# Minibinder variants against a bacterial WYL domain-containing protein

Target, a bacterial WYL domain-containing protein: MDTQITDHFADLIALAQTTFEQVDYVTDITPKRAILRFNAKYGSCRVFVTELFSDGLRKYRYYVLRGDWVEAGFDNSPDARAIRLKSGKIGKEHAGEQIPHLHQEDKSKLSLTEEMSFAAFVDWVTANIQPMTH

Starting binder: QRKLNFEETVELVKKTKEELKKMPLTAVEIFEIHDALYDYIRRVADLSDDEMDKIFDLGVAALDELLDLVRERRQ

This is the structural model for those sequences.
């Protein structure tokens, strides 16, 4: 087990607990695989976070929901629209490629991003998402 | 309690997705169910690390499909 990943998860949880309310998290760390998942509240929003380290790769999903509405979803999962935007076509050597991207406007808008850290996600949320709406 | 193999776990994910498509779920509920299903699978399946990664990816694909369906139903 990599102590760097353990420290990373601890730092992530600490930041989450200072930023969000009602943080409920699970970690599972083995010699070859590590996952952190949590959900929390941010005012009227719900926040769902996953970080997975496996086989030298990092996967993440950071989602902010208001009711049924996806306010934002940062992730690096393979996504056909993201692959098309980056490479211009689908079905090439890029199939299944991890490409950092952002969903907005209830997943109707997709843009490419740099790889996101959780700290960068927190900065983005606090700058762009109103915790309470009137 | 008998552990699920990979093929049984894939079928569980696919059947769960199909059942959830029939329900009037909110996006929050879909995320909650996705997390609960993943936790359940970790307890009841005997999977290699590679197999578990494939199940994670399958679950993410199902989650994305369900979220798109929720949006489509609002229109």
């Amino acid at each position: 087990m990599d102590t760097q990943i353990t420290d990373h998860f601890a730092d992530l949880i600490a930041l989450a607990q200072t930023t969000f309310e009602q943080v409920d998290y699970v970690t599972d760390i083995t010699p070859k695989r590590a996952i952190l998942r949590f959900n929390a509240k941010y005012g009227s929003c719900r926040v769902f976070v996953t970080e997975l380290f496996s086989d030298g790769l990092r996967k993440y999903r950071y989602y902010v929901l208001r009711g049924d509405w996806v306010e934002a979803g940062f992730d690096n999962s393979p996504d056909a629209r993201a692959i098309r935007l980056k490479s211009g076509k689908i079905g090439k050597e890029h199939a299944g490629e991890q490409i950092p991207h952002l969903h907005q406007e209830d997943k109707s808008k997709l843009s490419l991003t740099e790889e996101m850290s959780f700290a960068a996600f927190v900065d983005w949320v606090t700058a762009n998402i109103q915790p309470m709406t009137h | 309690q008998r552990k699920l193999n990979f093929e049984e776990t894939v079928e569980l994910v696919k059947k769960t997705k199909e059942e959830l498509k029939k329900m009037p779920l909110t996006a929050v509920e879909i995320f909650e169910i996705h997390d609960a299903l993943y936790d359940y699978i970790r307890r009841v399946a005997d999977l290699s690390d590679d197999e578990m990664d494939k199940i994670f990816d399958l679950g993410v694909a199902a989650l994305d499909e369900l979220l798109d369906l929720v949006r489509e139903r609002r229109q």

Nothing was measured in a laboratory: the structures were predicted, and each effect was judged from the computed interface.

## Step 1: F31A+L67R

F31A+L67R gave a far poorer predicted binder, and the starting design remained the template. Binder Phe31 had rested against target Phe48, Tyr63 and Leu65, and binder Leu67 against target Lys107. The variant could not be placed reliably. Either removing the ring from a hydrophobic patch or putting a positive charge beside lysine could have been responsible.

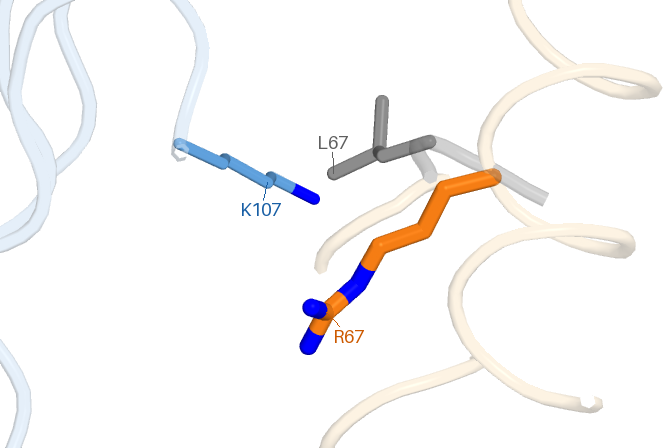
L67R beside target Lys107, with the old side chain gray, the new one orange and the target blue. Dashes in these pictures mark polar contacts in a single prediction; only those that persist from model to model count as bonds in the text.

## Step 2: A27H+V60H

With A27H+V60H, the modelled interface deteriorated, and neither replacement was kept. Binder His27 retained the backbone hydrogen bond to target Asp68, bonded to it further and reached target Val70. Binder His60 hydrogen-bonded to target Arg61 and Ser77, where valine had simply touched the arginine. These gains may have been outweighed by losses elsewhere, including the salt bridge from binder Asp53 to target Arg33.

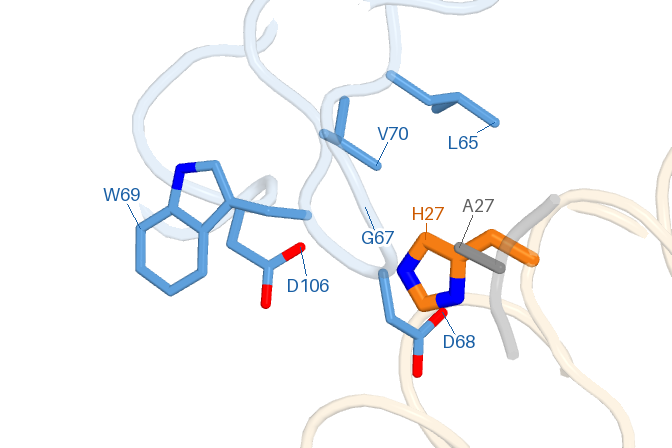
A27H near target Asp68, Trp69 and Val70.

## Step 3: T26S

T26S made no appreciable difference to the prediction, so the template stood. Binder Thr26, in a loop, lay against target Asp68, which the smaller serine only grazed. That contact apparently mattered little.

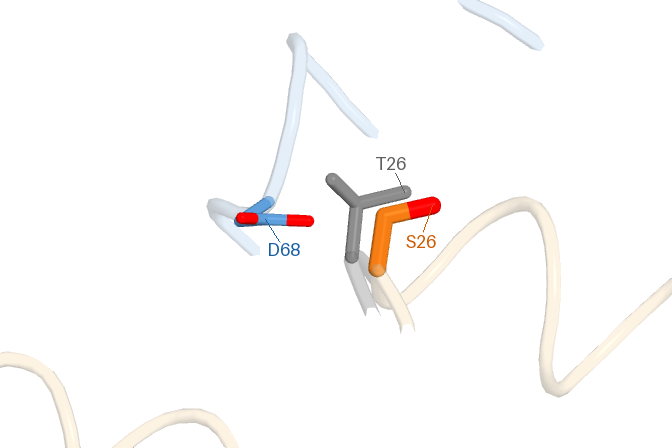
T26S beside target Asp68.

## Step 4: V28Y+D64I

V28Y+D64I was a poorer predicted binder and was dropped. Binder Tyr28 kept valine's contacts with target Arg46 and Leu65 and added Phe48 and Gly67, but binder Glu32 lost its salt bridge to that arginine. Isoleucine surrendered the salt bridges of binder Asp64 to target Arg61 and Lys107, merely touching the lysine. Extra packing probably failed to repay the lost charge pairs.

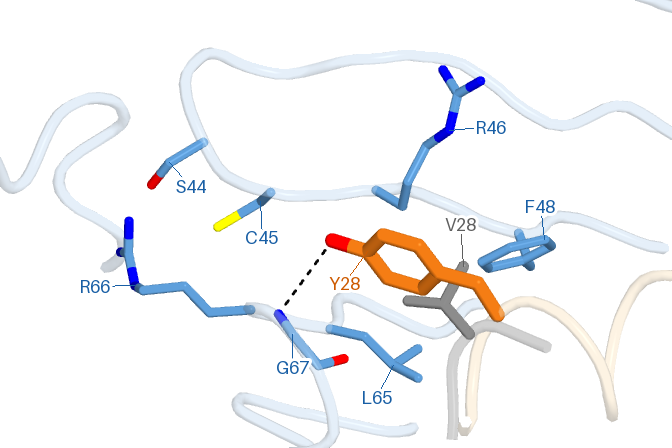
V28Y among target Arg46, Phe48, Leu65 and Gly67.

## Step 5: R42K

R42K improved the modelled interface and became the template. On binder helix 2, Arg42 had paired with target Asp28 while lying close to the positive target Arg37. Lysine kept the salt bridge without that close approach, suggesting that its more compact charged group relieved repulsion.

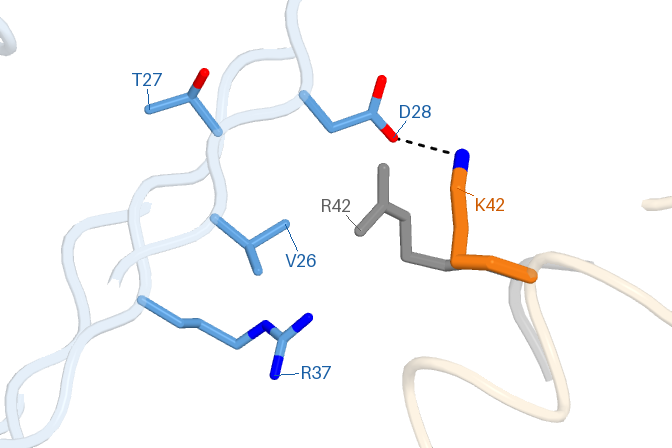
R42K near target Asp28 and Arg37.

## Step 6: D53N+F56Y

D53N+F56Y produced a better predicted binder, and both replacements were carried forward. On binder helix 3, Asn53 exchanged aspartate's salt bridge with target Arg33 for a hydrogen bond and still bonded to target Ser54. Binder Tyr56 covered target Ile35, Thr50 and Leu52, as phenylalanine had in the template. Such similar contacts did not explain the gain or show which replacement supplied it.

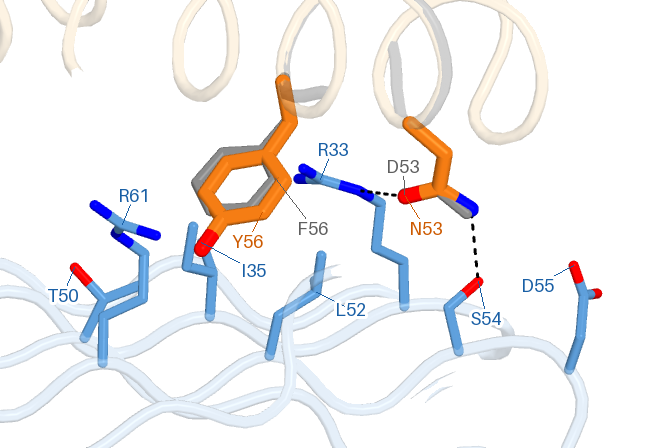
D53N+F56Y facing target Arg33, Ile35, Thr50, Leu52 and Ser54.

## Step 7: A27L

After A27L, predicted binding was about the same, and alanine stayed. Binder Leu27 preserved the backbone hydrogen bond to target Asp68 and reached target Leu65 and Trp69. Its neighbor Val28 lost contact with target Leu65 and Gly67, so packing seemed to be redistributed rather than increased.

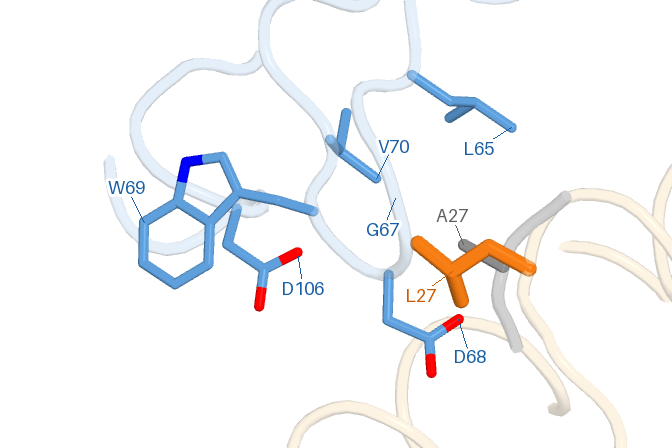
A27L near target Leu65, Asp68 and Trp69.

## Step 8: N53W+Y56V

The modelled interface deteriorated sharply with N53W+Y56V, which was discarded. Binder Trp53 lay against target Leu52, Phe53, Ser54 and Lys59 but lacked asparagine's hydrogen bonds. Binder Val56 reached only target Leu52, giving up Ile35 and Thr50. Bulk at one position apparently could not replace the polar bonds there and the aromatic coverage nearby.

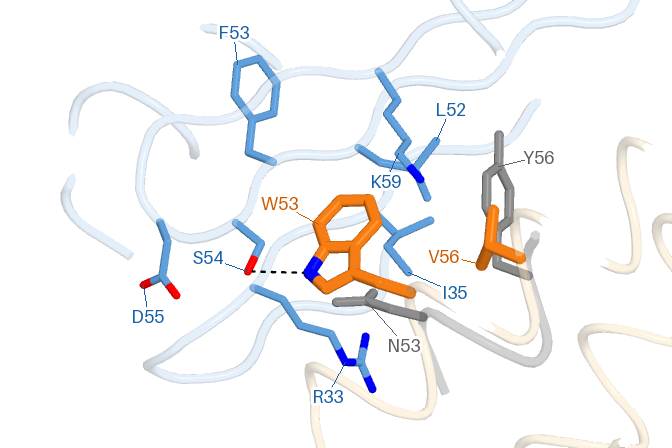
N53W+Y56V facing target Arg33, Ile35, Leu52 and Ser54.

## Step 9: T26S

T26S, made on the updated template, left the modelled interface essentially level and was not adopted. The threonine's contact with target Asp68 again dwindled when its methyl group was removed.

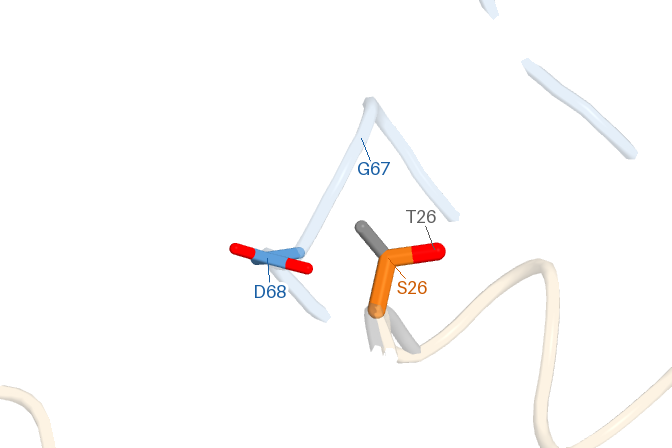
T26S near target Gly67 and Asp68.

## Step 10: L63A+R74K

L63A+R74K gave a comparable predicted binder and left the template unchanged. Binder Leu63 had only brushed target Arg61, so alanine had little to lose. Binder Lys74 reproduced arginine's salt bridges to target Asp68 and Asp106 and its hydrogen bond to the former's backbone.

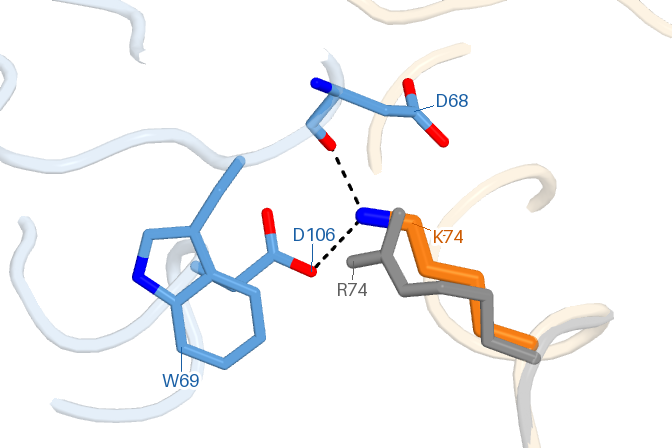
R74K near target Asp68, Trp69 and Asp106.

## Step 11: V28L+N53E

A poorer predicted binder resulted from V28L+N53E, and the pair was set aside. Binder Leu28 gained target Phe48 but lost valine's packing and backbone hydrogen bond with target Gly67. Binder Glu53 kept the bond to target Ser54 but left target Arg33 to pair with Lys59. Either longer side chain may have disturbed the fit.

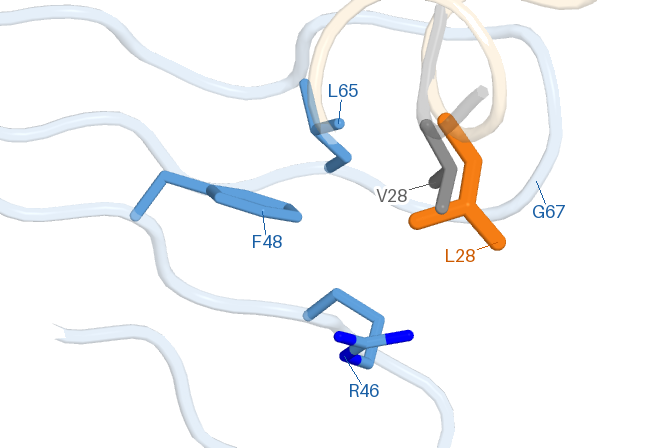
V28L among target Arg46, Phe48, Leu65 and Gly67.

## Step 12: V70R

With V70R, the modelled interface improved, and this variant became the template. Binder Val70, on helix 3, had simply leaned on target Asp68. Arginine added a hydrogen bond to that residue's backbone and salt bridges to target Asp68 and Asp106. A long, positive side chain probably suited these acidic loops because it could reach both.

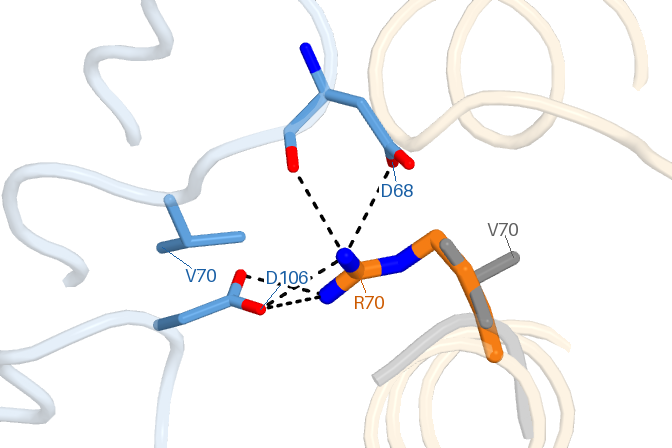
V70R near target Asp68, Val70 and Asp106.

## Step 13: D64M

D64M made a much poorer predicted binder and was rejected. Binder Asp64 had bridged target Arg61 and Lys107, whereas the methionine variant had no dependable binding position. Losing the negative charge between these basic residues was the likely cause.

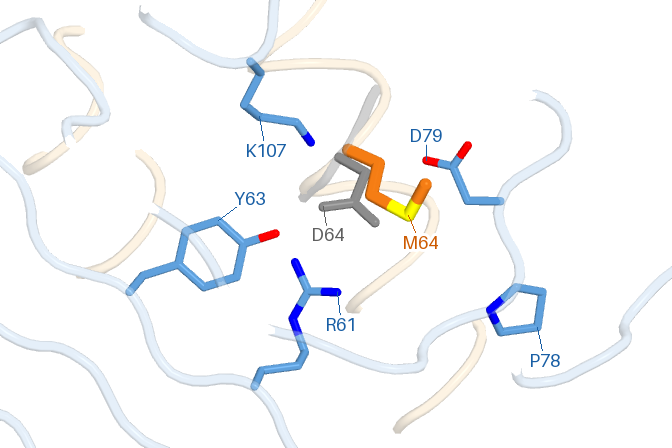
D64M, overlaid on the template's pose, near target Arg61, Tyr63 and Lys107.

## Step 14: M52Q

The prediction hardly moved with M52Q, and methionine was retained. Binder Gln52 preserved the packing against target Arg33 and added a hydrogen bond to it, while binder Asp49 stopped packing against target Thr30. The new bond may have offered little over bonding to water.

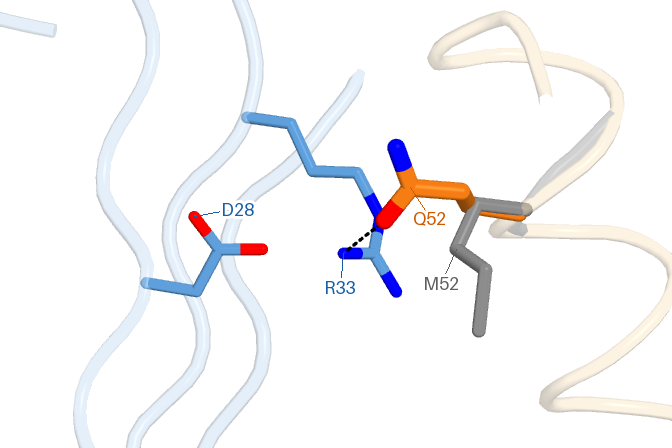
M52Q near target Asp28 and Arg33.

## Step 15: D64E+R70M

D64E+R70M caused the modelled interface to deteriorate, so the template held. Binder Glu64 still paired with target Arg61, but lost target Lys107 and approached the negative target Asp75. Binder Met70 kept none of arginine's links to the acidic loops. Both changes plausibly contributed, although their effects could not be separated.

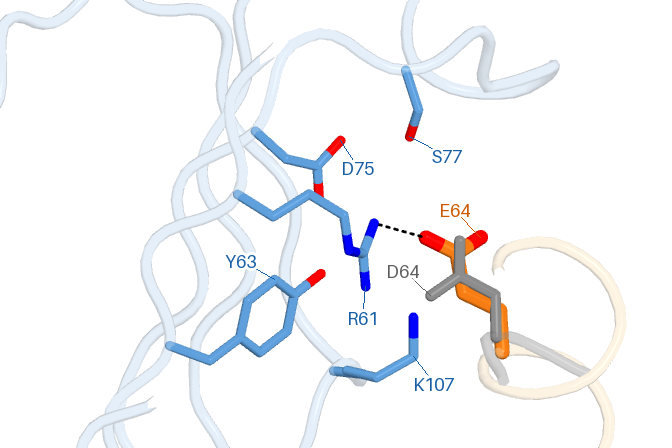
D64E among target Arg61, Asp75 and Lys107.

## Step 16: D64Q

D64Q was a far poorer predicted binder and went no further. Glutamine offered a hydrogen bond to target Lys107 in place of aspartate's salt bridges to target Arg61 and Lys107. Together with the other variants at binder position 64, this suggested a need for a short, negative side chain rather than polarity alone.

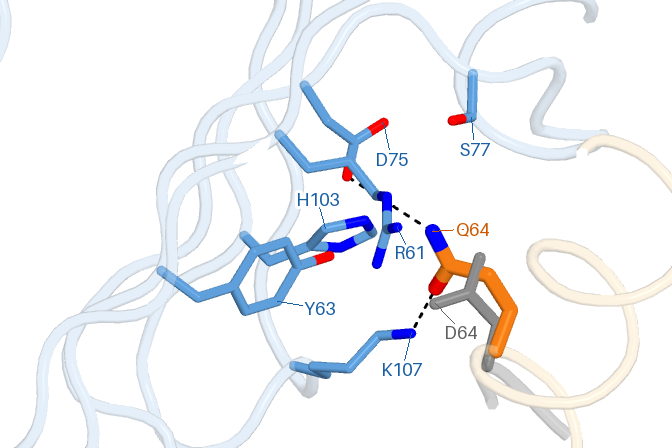
D64Q among target Arg61, Tyr63 and Lys107.

## Step 17: Y38F+A45G

Y38F+A45G left predicted binding roughly unchanged and was not taken up. Binder Tyr38 had hydrogen-bonded to target Arg33 and lain across target Ile35 and Arg37, whereas phenylalanine scarcely reached the latter. Binder loop position 45 made no lasting target contact either way. New contacts elsewhere, such as binder Arg71 against target Lys107, may have compensated.

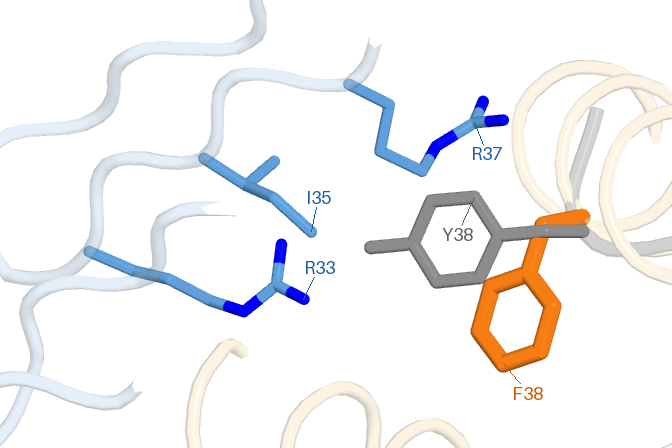
Y38F facing target Arg33, Ile35 and Arg37.

## Step 18: T26S

On this template, T26S gave an equivalent predicted binder, and threonine stayed. This time serine maintained the contact with target Asp68, so the outcome appeared indifferent to whether that contact survived.

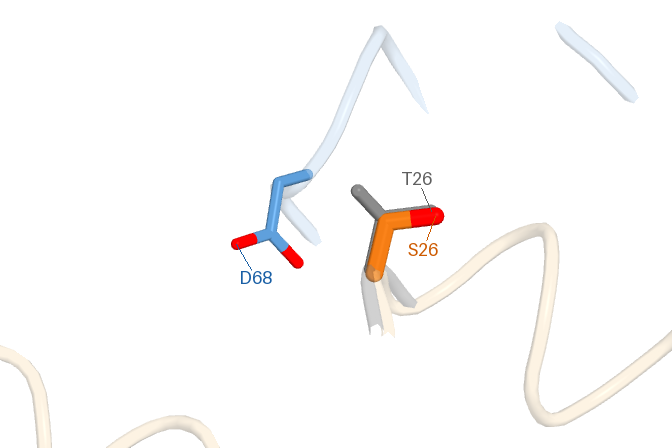
T26S next to target Asp68.

## Step 19: R74E

The modelled interface fared about the same with R74E, which was not kept. Binder Arg74 had bonded to the backbone of target Asp68, touched target Trp69 and paired with target Asp106. Glutamate lost these contacts and sat near the like charge of target Asp68. The contacts did not explain this tolerance, though binder Arg70 may have been enough for these loops.

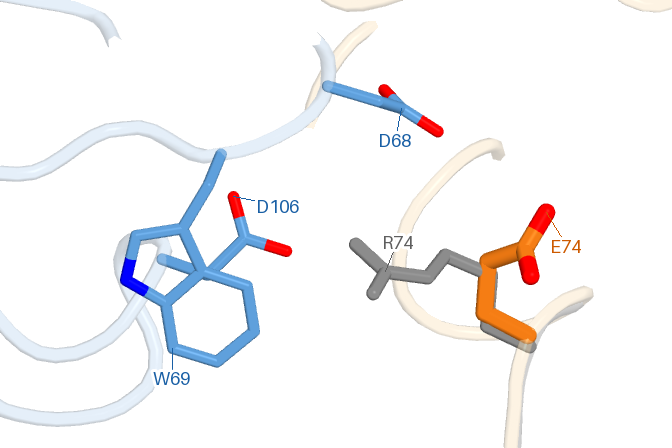
R74E near target Asp68, Trp69 and Asp106.

## The final template: R42K+D53N+F56Y+V70R

The best design in the series carried R42K+D53N+F56Y+V70R. It was a far better predicted binder than the start, with a confidently modelled interface.

Final binder: QRKLNFEETVELVKKTKEELKKMPLTAVEIFEIHDALYDYIKRVADLSDDEMNKIYDLGVAALDELLDLRRERRQ

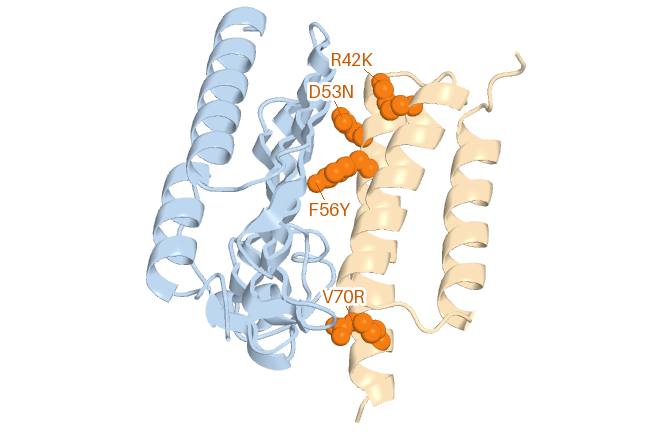
The final complex, with the target pale blue, the binder pale orange and the side chains of R42K+D53N+F56Y+V70R as orange spheres.

## What the target wanted from a binder

The predictions most clearly favored aspartate at binder position 64, paired with target Arg61 and Lys107. They also favored arginine at 70, spanning target Asp68 and Asp106, and lysine at 42, meeting target Asp28 without crowding Arg37. Binder Glu32, Asp35, Asp39, Asp57 and Asp68 paired with the target's basic residues, but were never varied.

On the target's strands, the favored design placed binder Phe31 against target Phe48, Tyr63 and Leu65, and binder Tyr56 against target Ile35, Thr50 and Leu52. It kept a compact valine at 28 and a neutral, hydrogen-bonding asparagine at 53. These preferences were less certain because they came from paired replacements.

Binder positions 26, 38, 45, 52, 63 and 74 tolerated the replacements tried. The predictions argued against removing the charge at 64 and, more tentatively, against lengthening that side chain, shrinking the aromatics at 31 and 56, or enlarging residues 28, 53 and 60. Added contacts were a poor guide when they came at the expense of existing ones.